# Reading the interface between a minibinder and a DUF1643 protein

The target is a DUF1643 domain-containing protein from Bacteroidota. Its binding site combines the N-terminal segment, one face of a helix with the loop that follows, and several other loops, including one near the C terminus.

Target sequence: MMLQPDDWLYETDINNKNRYVLGVKGQNPLICFGINPSTAAPEDLDNTVRSVERLTYNNGFDSWIMLNIYPQRATHAVNIHKRLNKKLHTQNMEAISRLMGQFEKVNLWAAWGTLISHRPYFSHCLADICQIAENHNHQWLSIGNLTKAGHPRHPLYLKATTKTQPFNMPEYLRNLVKQNA

The binder is a helical miniprotein of 74 residues.

Starting binder sequence: MPPALQSLVDGYRSGKRSRDQTINRVKRIKSYAQDTLAEAIAKSGKNDSPETKLRKRMQRNNIAGAEEILRALA

A model of the two together, with the target as the first chain:
């Protein structure tokens, strides 16, 4: 069943090369962070975002918002910008900050998998997201067991009924920064 | 009533979501639950583990809850 156009949250640039926000409106969202967007758009979701939607509802949230560490659409990691685009990063941080400010409590789901290691600037982007989150009543969550290297799992590798659990973001970020040093 | 479905009903009753928006979202949850249940059945052996039984029950509960809401909002 198609949702009405005003049911969607969707923010892209004019050329649709970057996606900052994709989600559905609700009172109790689960806010998912991946590395970067692929092809998903309103009423044309990809497999990753379909998994996000399933896991969201099965964990008792009425809505979902898909955000990313970096806003560039790319299906293959090799095509992600080799260097941080500072304008895109700023626009992404502005969108994230605005969305976190809309809710009394934000439930933040870390879901980027091992791809967090693909570009050294991703850890800088995550640190900025964590700093924004510290200005709000929030909790970090993961779903499923961490990867061998300690990263939160990507949604495609999770059974649809797997439950959220607390995720120790301060410890994770400290270790991630060490690895990139 | 599964919590996500209850939250959708509460939003409708408080005027925060229209009837059509509520129906459409409930139908999406039902569809995802049907797919998940079908996957669980396809992977089952003859003797389900306790985890598999729980997964099937959760999705049957989502389907039943969605159908109840859709009947009530018809």
């Amino acid at each position: 069943m198609m949702l009405q156009p005003d049911d969607w949250l969707y923010e892209t640039d004019i050329n649709n090369k970057n996606r900052y926000v994709l989600g559905v409106k609700g009172q109790n969202p689960l806010i998912c962070f991946g590395i970067n967007p692929s092809t998903a758009a309103p009423e044309d979701l990809d497999n990753t975002v379909r998994s996000v939607e399933r896991l969201t509802y099965n964990n008792g949230f009425d809505s979902w918002i898909m955000l990313n560490i970096y806003p560039q659409r790319a299906t293959h990691a090799v095509n992600i910008h080799k260097r941080l685009n500072k304008k895109l990063h700023t626009q992404n941080m502005e969108a994230i900050s605005r969305l976190m400010g809309q809710f009394e409590k934000v439930n933040l789901w870390a879901a980027w998998g091992t791809l967090i290691s693909h570009r050294p600037y991703f850890s800088h982007c995550l640190a900025d997201i964590c700093q924004i989150a510290e200005n709000h009543n929030h909790q970090w969550l993961s779903i499923g067991n961490l990867t061998k290297a300690g990263h939160p799992r990507h949604p495609l590798y999770l059974k649809a009924t797997t439950k959220t659990q607390p995720f120790n973001m301060p410890e994770y970020l400290r270790n991630l920064v060490k690895q990139n040093a | 009533m599964p919590p996500a479905l209850q939250s959708l009903v509460d939003g409708y009753r408080s005027g925060k979501r229209s009837r059509d928006q509520t129906i459409n979202r409930v139908k999406r949850i039902k569809s995802y639950a049907q797919d998940t249940l079908a996957e669980a059945i396809a992977k089952s052996g003859k003797n389900d583990s306790p985890e598999t039984k729980l997964r099937k029950r959760m999705q049957r509960n989502n389907i039943a809850g969605a159908e109840e809401i859709l009947r009530a909002l018809a």

All structures and binding effects described here come from model predictions, and experiments could tell a different story. Each mutant is compared with the parent sequence, meaning the best design up to that point.

## Helix 2 and the target's two ends

The first change is N24→R, in binder helix 2, where the asparagine hydrogen-bonds to the backbone of target M2. The mutant ranks lower and is set aside. The model cannot place it reliably, so there are no new contacts to interpret, but the short amide's backbone bond may matter in this parent sequence.

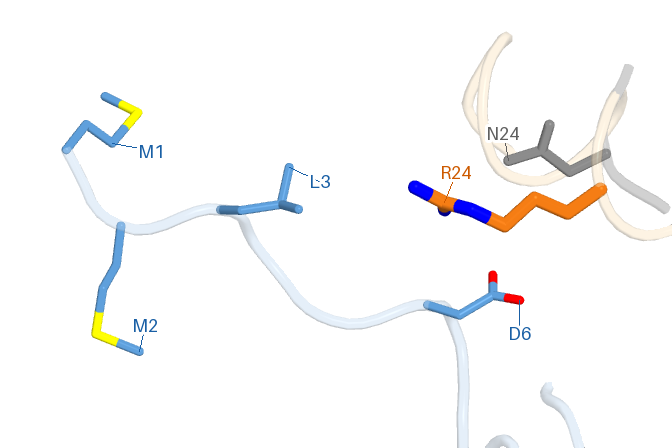
Binder N24→R near target M1, M2, L3 and D6, with the old side chain in gray, the new one in orange and target residues in blue. The close-ups each come from a single predicted structure, whose polar contacts are dashed; the text goes by what most predictions agree on, which may be fewer bonds.

Farther along the helix, T36→N replaces a threonine that only grazes target R54, A160 and T161. The predicted effect is negative, and T36 stays. No dependable complex emerges, and such faint contacts do not explain the loss.

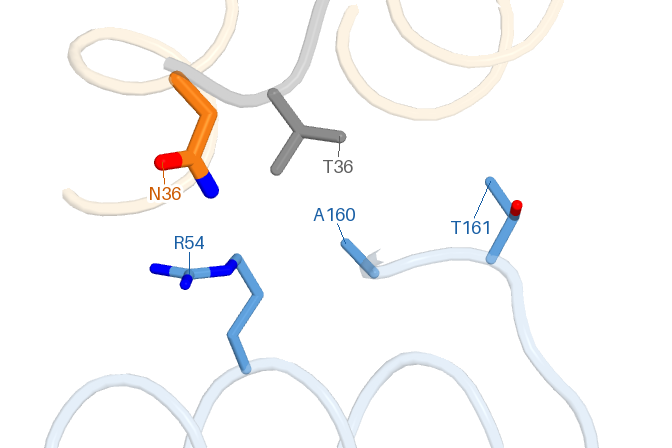
Binder T36→N beside target R54, A160 and T161.

N24→M returns to the asparagine that bonds to the backbone of target M2. This mutant is far less likely to bind, by the model, and is dropped. Its placement is uncertain. Methionine's side chain cannot donate a hydrogen bond, which fits the idea that the polar contact is useful in this setting.

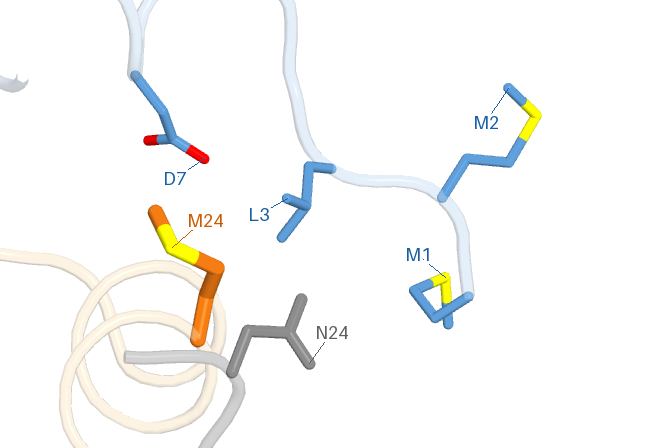
Binder N24→M with target M1, M2, L3 and D7.

## Helix 1 and the loop around target D62

S7→Y alters a serine in binder helix 1 that rests against target D62 and hydrogen-bonds to it. The mutant is inferior by the score, so the serine remains. The model finds no convincing arrangement, perhaps because a rigid ring carries the hydroxyl too far out to make the same bond.

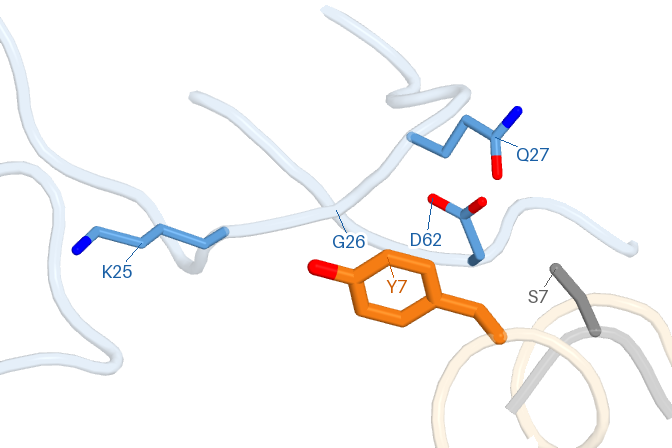
Binder S7→Y among target K25, G26, Q27 and D62.

## The center of the site

Binder Y32, in helix 2, lies against target E53 and R54 and hydrogen-bonds to E53. With Y32→K, the design ranks far lower, and the parent sequence stands. The mutant has no trustworthy docked structure. Lysine could in principle pair with E53, but it may be repelled by neighboring R54, and burying its charge would be costly.

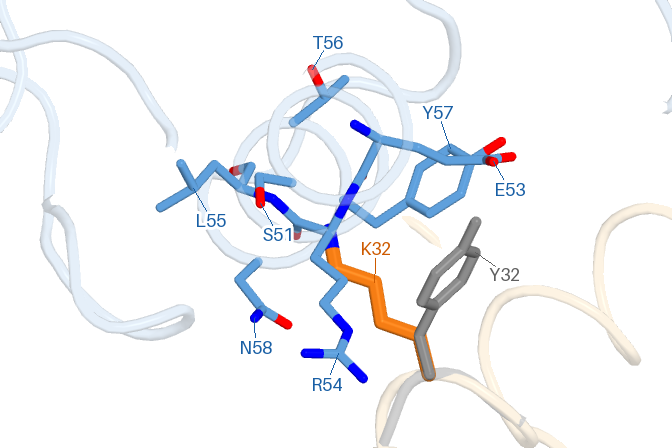
Binder Y32→K, overlaid on the earlier design's pose, with target residues including E53, R54, Y57 and N58.

Y32→V replaces the same tyrosine, with its hydrogen bond to target E53 and its packing against E53 and R54. The predicted effect is strongly positive, and this mutant becomes the parent sequence. V32 nestles against target E53, R54 and Y57. Elsewhere, binder S31 bonds to the backbone of target M1, binder T36 meets target R54, and binder E51 bonds to target T161, while binder R25 stops packing against target Y57. A compact nonpolar side chain probably suits the aromatic ring and the hydrocarbon stems of the charged residues, letting the whole binder seat better.

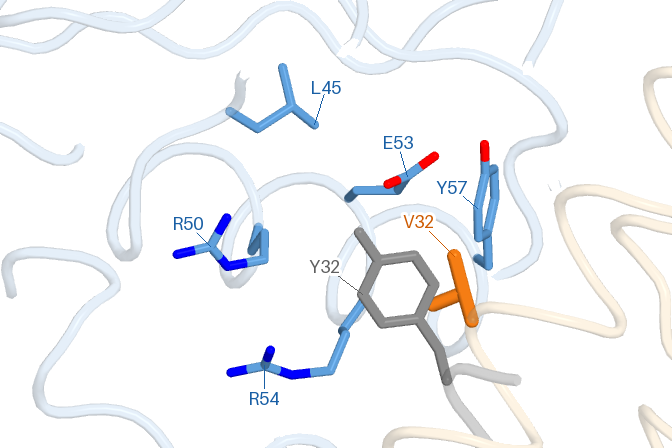
Binder Y32→V facing target L45, R50, E53, R54 and Y57.

One turn away, R28→S changes an arginine that forms salt bridges with target E43 and E53, leans on L3 and bonds to the backbone of M1. The change is predicted to destabilize the complex greatly and is not kept. Although the mutant's position is unresolved, serine is presumably too short to reach these partners, and it has no charge to offer the glutamates.

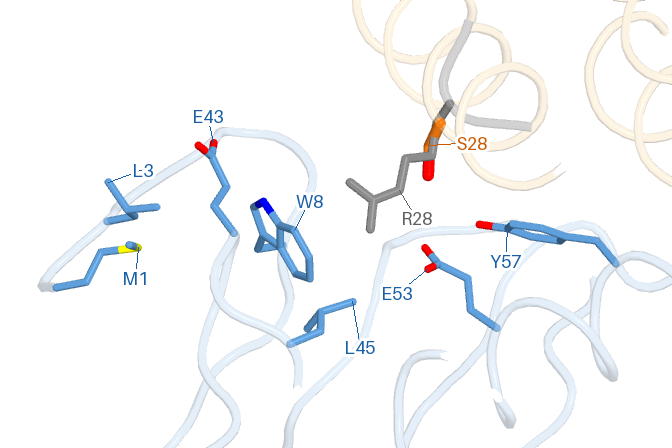
Binder R28→S with target residues including M1, L3, E43 and E53.

## From target D62 to the N-terminal segment

Back in helix 1, S7→V removes the hydroxyl that bonds to target D62. The mutant is less likely to bind, by the model, and S7 is retained. Valine still touches D62, and binder R17 gains a hydrogen bond to target Q27. That gain apparently does not make up for putting a nonpolar group beside the carboxylate.

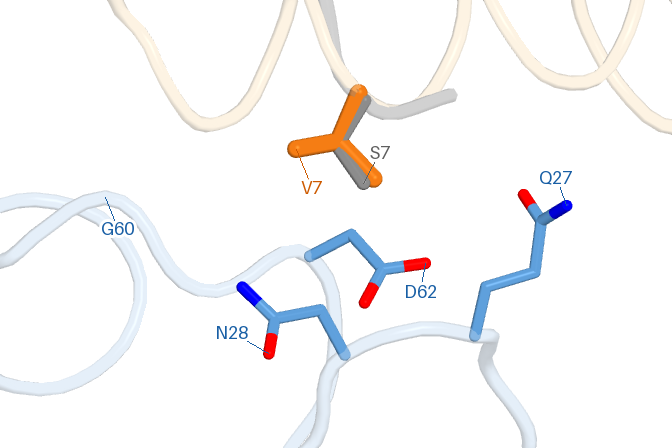
Binder S7→V near target Q27, N28, G60 and D62.

N24→R is now made in the parent sequence carrying V32, where N24 merely brushes target M1, L3 and Q4. The mutant ranks higher, and R24 is carried forward. The arginine lies along target Q4 and forms salt bridges with D6 and D7, while binder R25 gains a hydrogen bond to target Y57. The same change was unfavorable earlier. A plausible reading is that the asparagine now has no backbone bond to lose, and the reseated helix lets arginine reach the aspartates. A change's effect can depend on the rest of the sequence.

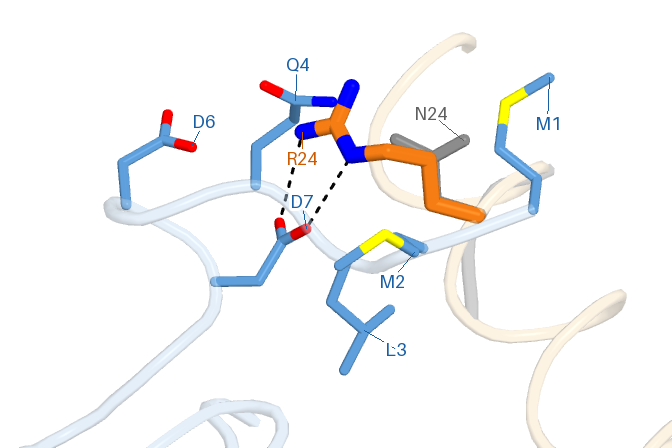
Binder N24→R alongside target M1, M2, L3, Q4, D6 and D7.

R28→V replaces the arginine that touches target L3 and pairs with E43 and E53. The result is far inferior by the score, so R28 stays. Valine hardly reaches target E53 and Y57. Binder R25 and N62 also lose their hydrogen bonds to target Y57 and N58, respectively, and binder E51 no longer rests on target K159. Together with the serine mutant, this suggests that a long, positive side chain here anchors the wider interface.

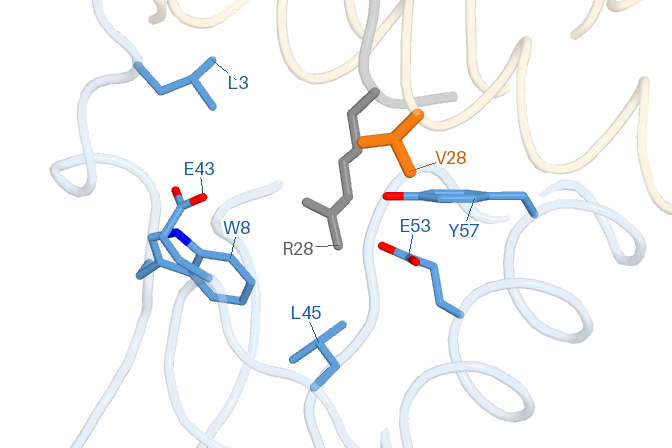
Binder R28→V with target L3, W8, E43, L45, E53 and Y57.

## Helix 3 and the loop around target T161

E51→D shortens a glutamate in binder helix 3 that contacts target K159 and hydrogen-bonds to T161. The predicted effect is neutral, and the parent sequence is unchanged. Aspartate makes a salt bridge with K159 instead, so one polar interaction seems to compensate for another.

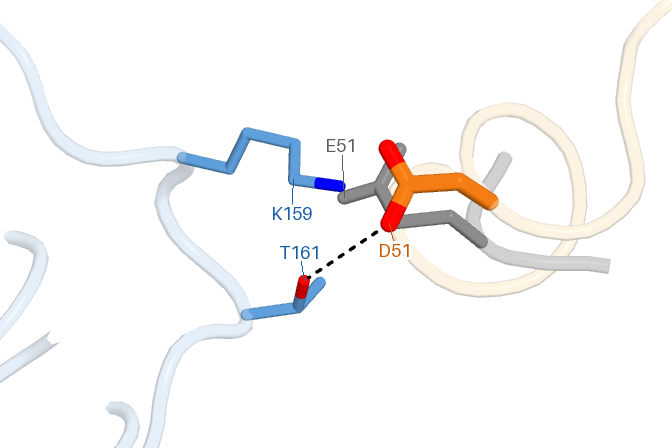
Binder E51→D next to target K159 and T161.

R55→N changes a binder arginine that sits against target T161. This is predicted to stabilize the complex, and N55 joins the parent sequence. Asparagine keeps the T161 contact, while binder T36 loses its packing against target R54, so added contacts do not explain the gain. In the starting design, R55 lies close to target K159, and removing a positive charge from that neighborhood may ease repulsion.

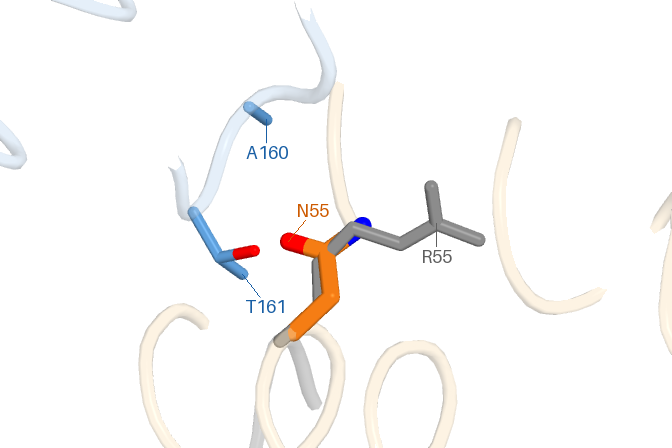
Binder R55→N beside target A160 and T161.

## Around target K25, G60 and D62

In helix 2, binder R25 touches target V24 and hydrogen-bonds to Y57 and to the backbones of K25 and D62. The R25→M mutant ranks about level with the parent sequence and is not adopted. Methionine gives up the hydrogen bonds and settles against target L3 and V24. Nonpolar packing may make up the difference, so a well-connected residue is not necessarily irreplaceable.

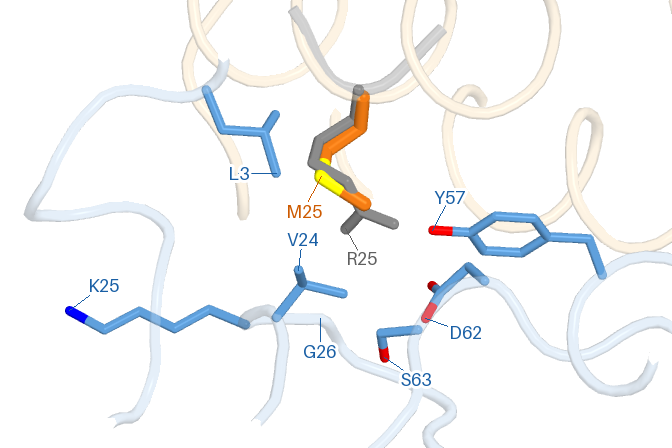
Binder R25→M among target residues including L3, V24, K25, Y57 and D62.

S7→R puts a long, charged side chain in place of the serine that touches and bonds to target D62. Binding is about as likely as before, by the model, and S7 stays. Arginine remains against D62 and hydrogen-bonds to the backbone of target G60. This position seems to need a donor that can find a partner, which valine lacks and rigid tyrosine may be unable to position.

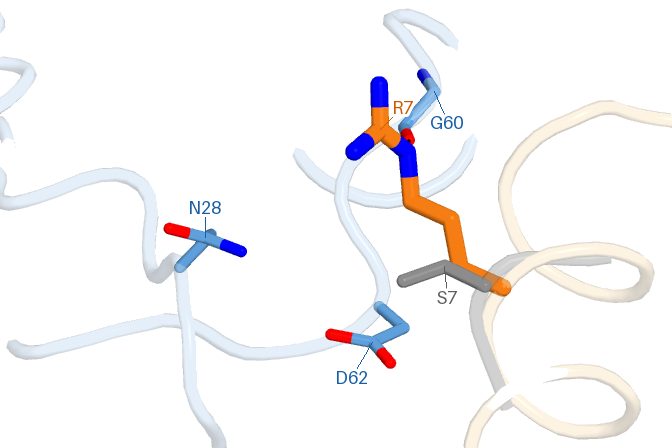
Binder S7→R near target N28, G60 and D62.

At the start of helix 1, P3→Y replaces a proline in glancing contact with target G60. The mutant is comparable by the score and is not kept. Tyrosine lies against G60, binder R25 meets target L3, and binder R28 bonds to the backbone of target M1. These additions bring no clear predicted benefit, and the contacts alone do not say why.

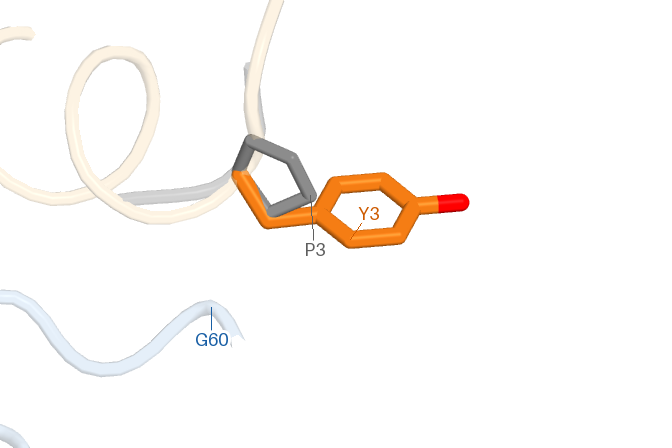
Binder P3→Y beside target G60.

## Helix 3 against target N58 and K159

N62→D swaps an amide for a carboxylate where the binder hydrogen-bonds to target N58. Predicted stability is essentially unchanged, and N62 remains. The aspartate only skims N58, while binder T36 regains its contact with target R54. Either the hydrogen bond contributes little or the restored packing offsets its loss.

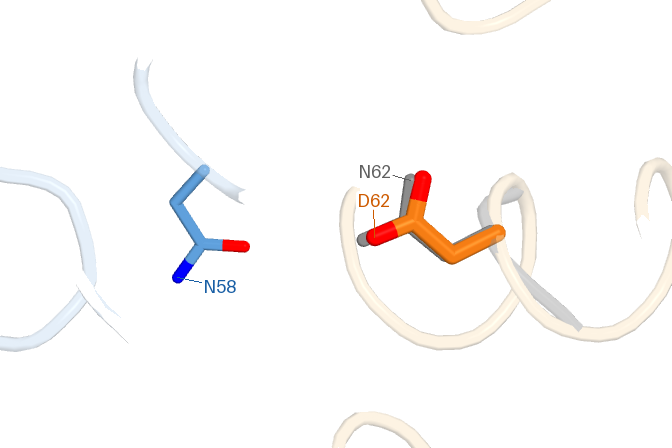
Binder N62→D next to target N58.

E51→V replaces the binder glutamate that rests on target K159 and bonds to T161. The mutant ranks about the same, leaving the parent sequence in place. Valine scarcely meets either residue. Read alongside the aspartate mutant, this suggests that the contacts at position 51 add little.

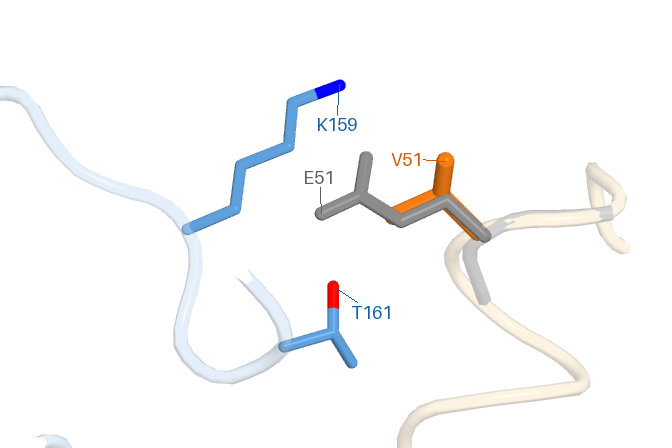
Binder E51→V with target K159 and T161.

## The whole interface

The best design carries Y32→V, N24→R and R55→N. It ranks far higher than the start, and its interface is predicted with confidence.

Final binder sequence: MPPALQSLVDGYRSGKRSRDQTIRRVKRIKSVAQDTLAEAIAKSGKNDSPETKLNKRMQRNNIAGAEEILRALA

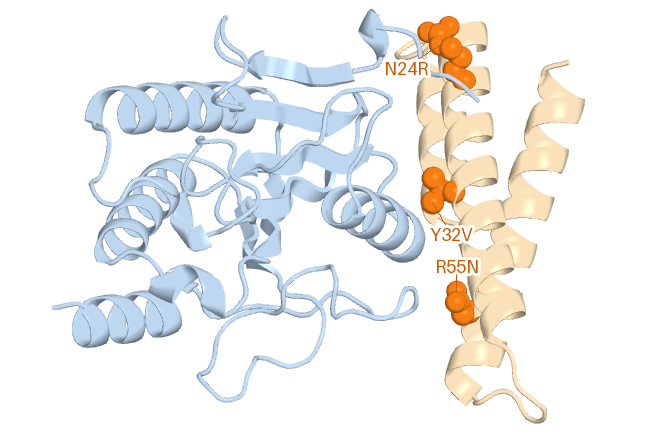
The final complex, with the target in pale blue, the binder in pale orange and side chains that differ from the start as orange spheres.

The predictions favor an interface carried by binder helix 2. Position 32 does best with compact, nonpolar valine against target E53, R54 and Y57, and much worse with tyrosine or lysine. Position 28 calls for arginine to reach target E43 and E53, and short, uncharged replacements should be avoided. With V32 in place, arginine is also favored at position 24, facing the target's acidic D6 and D7.

Around that core, the model prefers a small or flexible hydrogen-bond donor at binder position 7, near target D62, over valine or tyrosine. At binder position 55, near target K159 and T161, it prefers neutral asparagine to arginine. Binder position 25 accepts either arginine or methionine, and positions 3, 51 and 62 tolerate the changes tried without a predicted gain.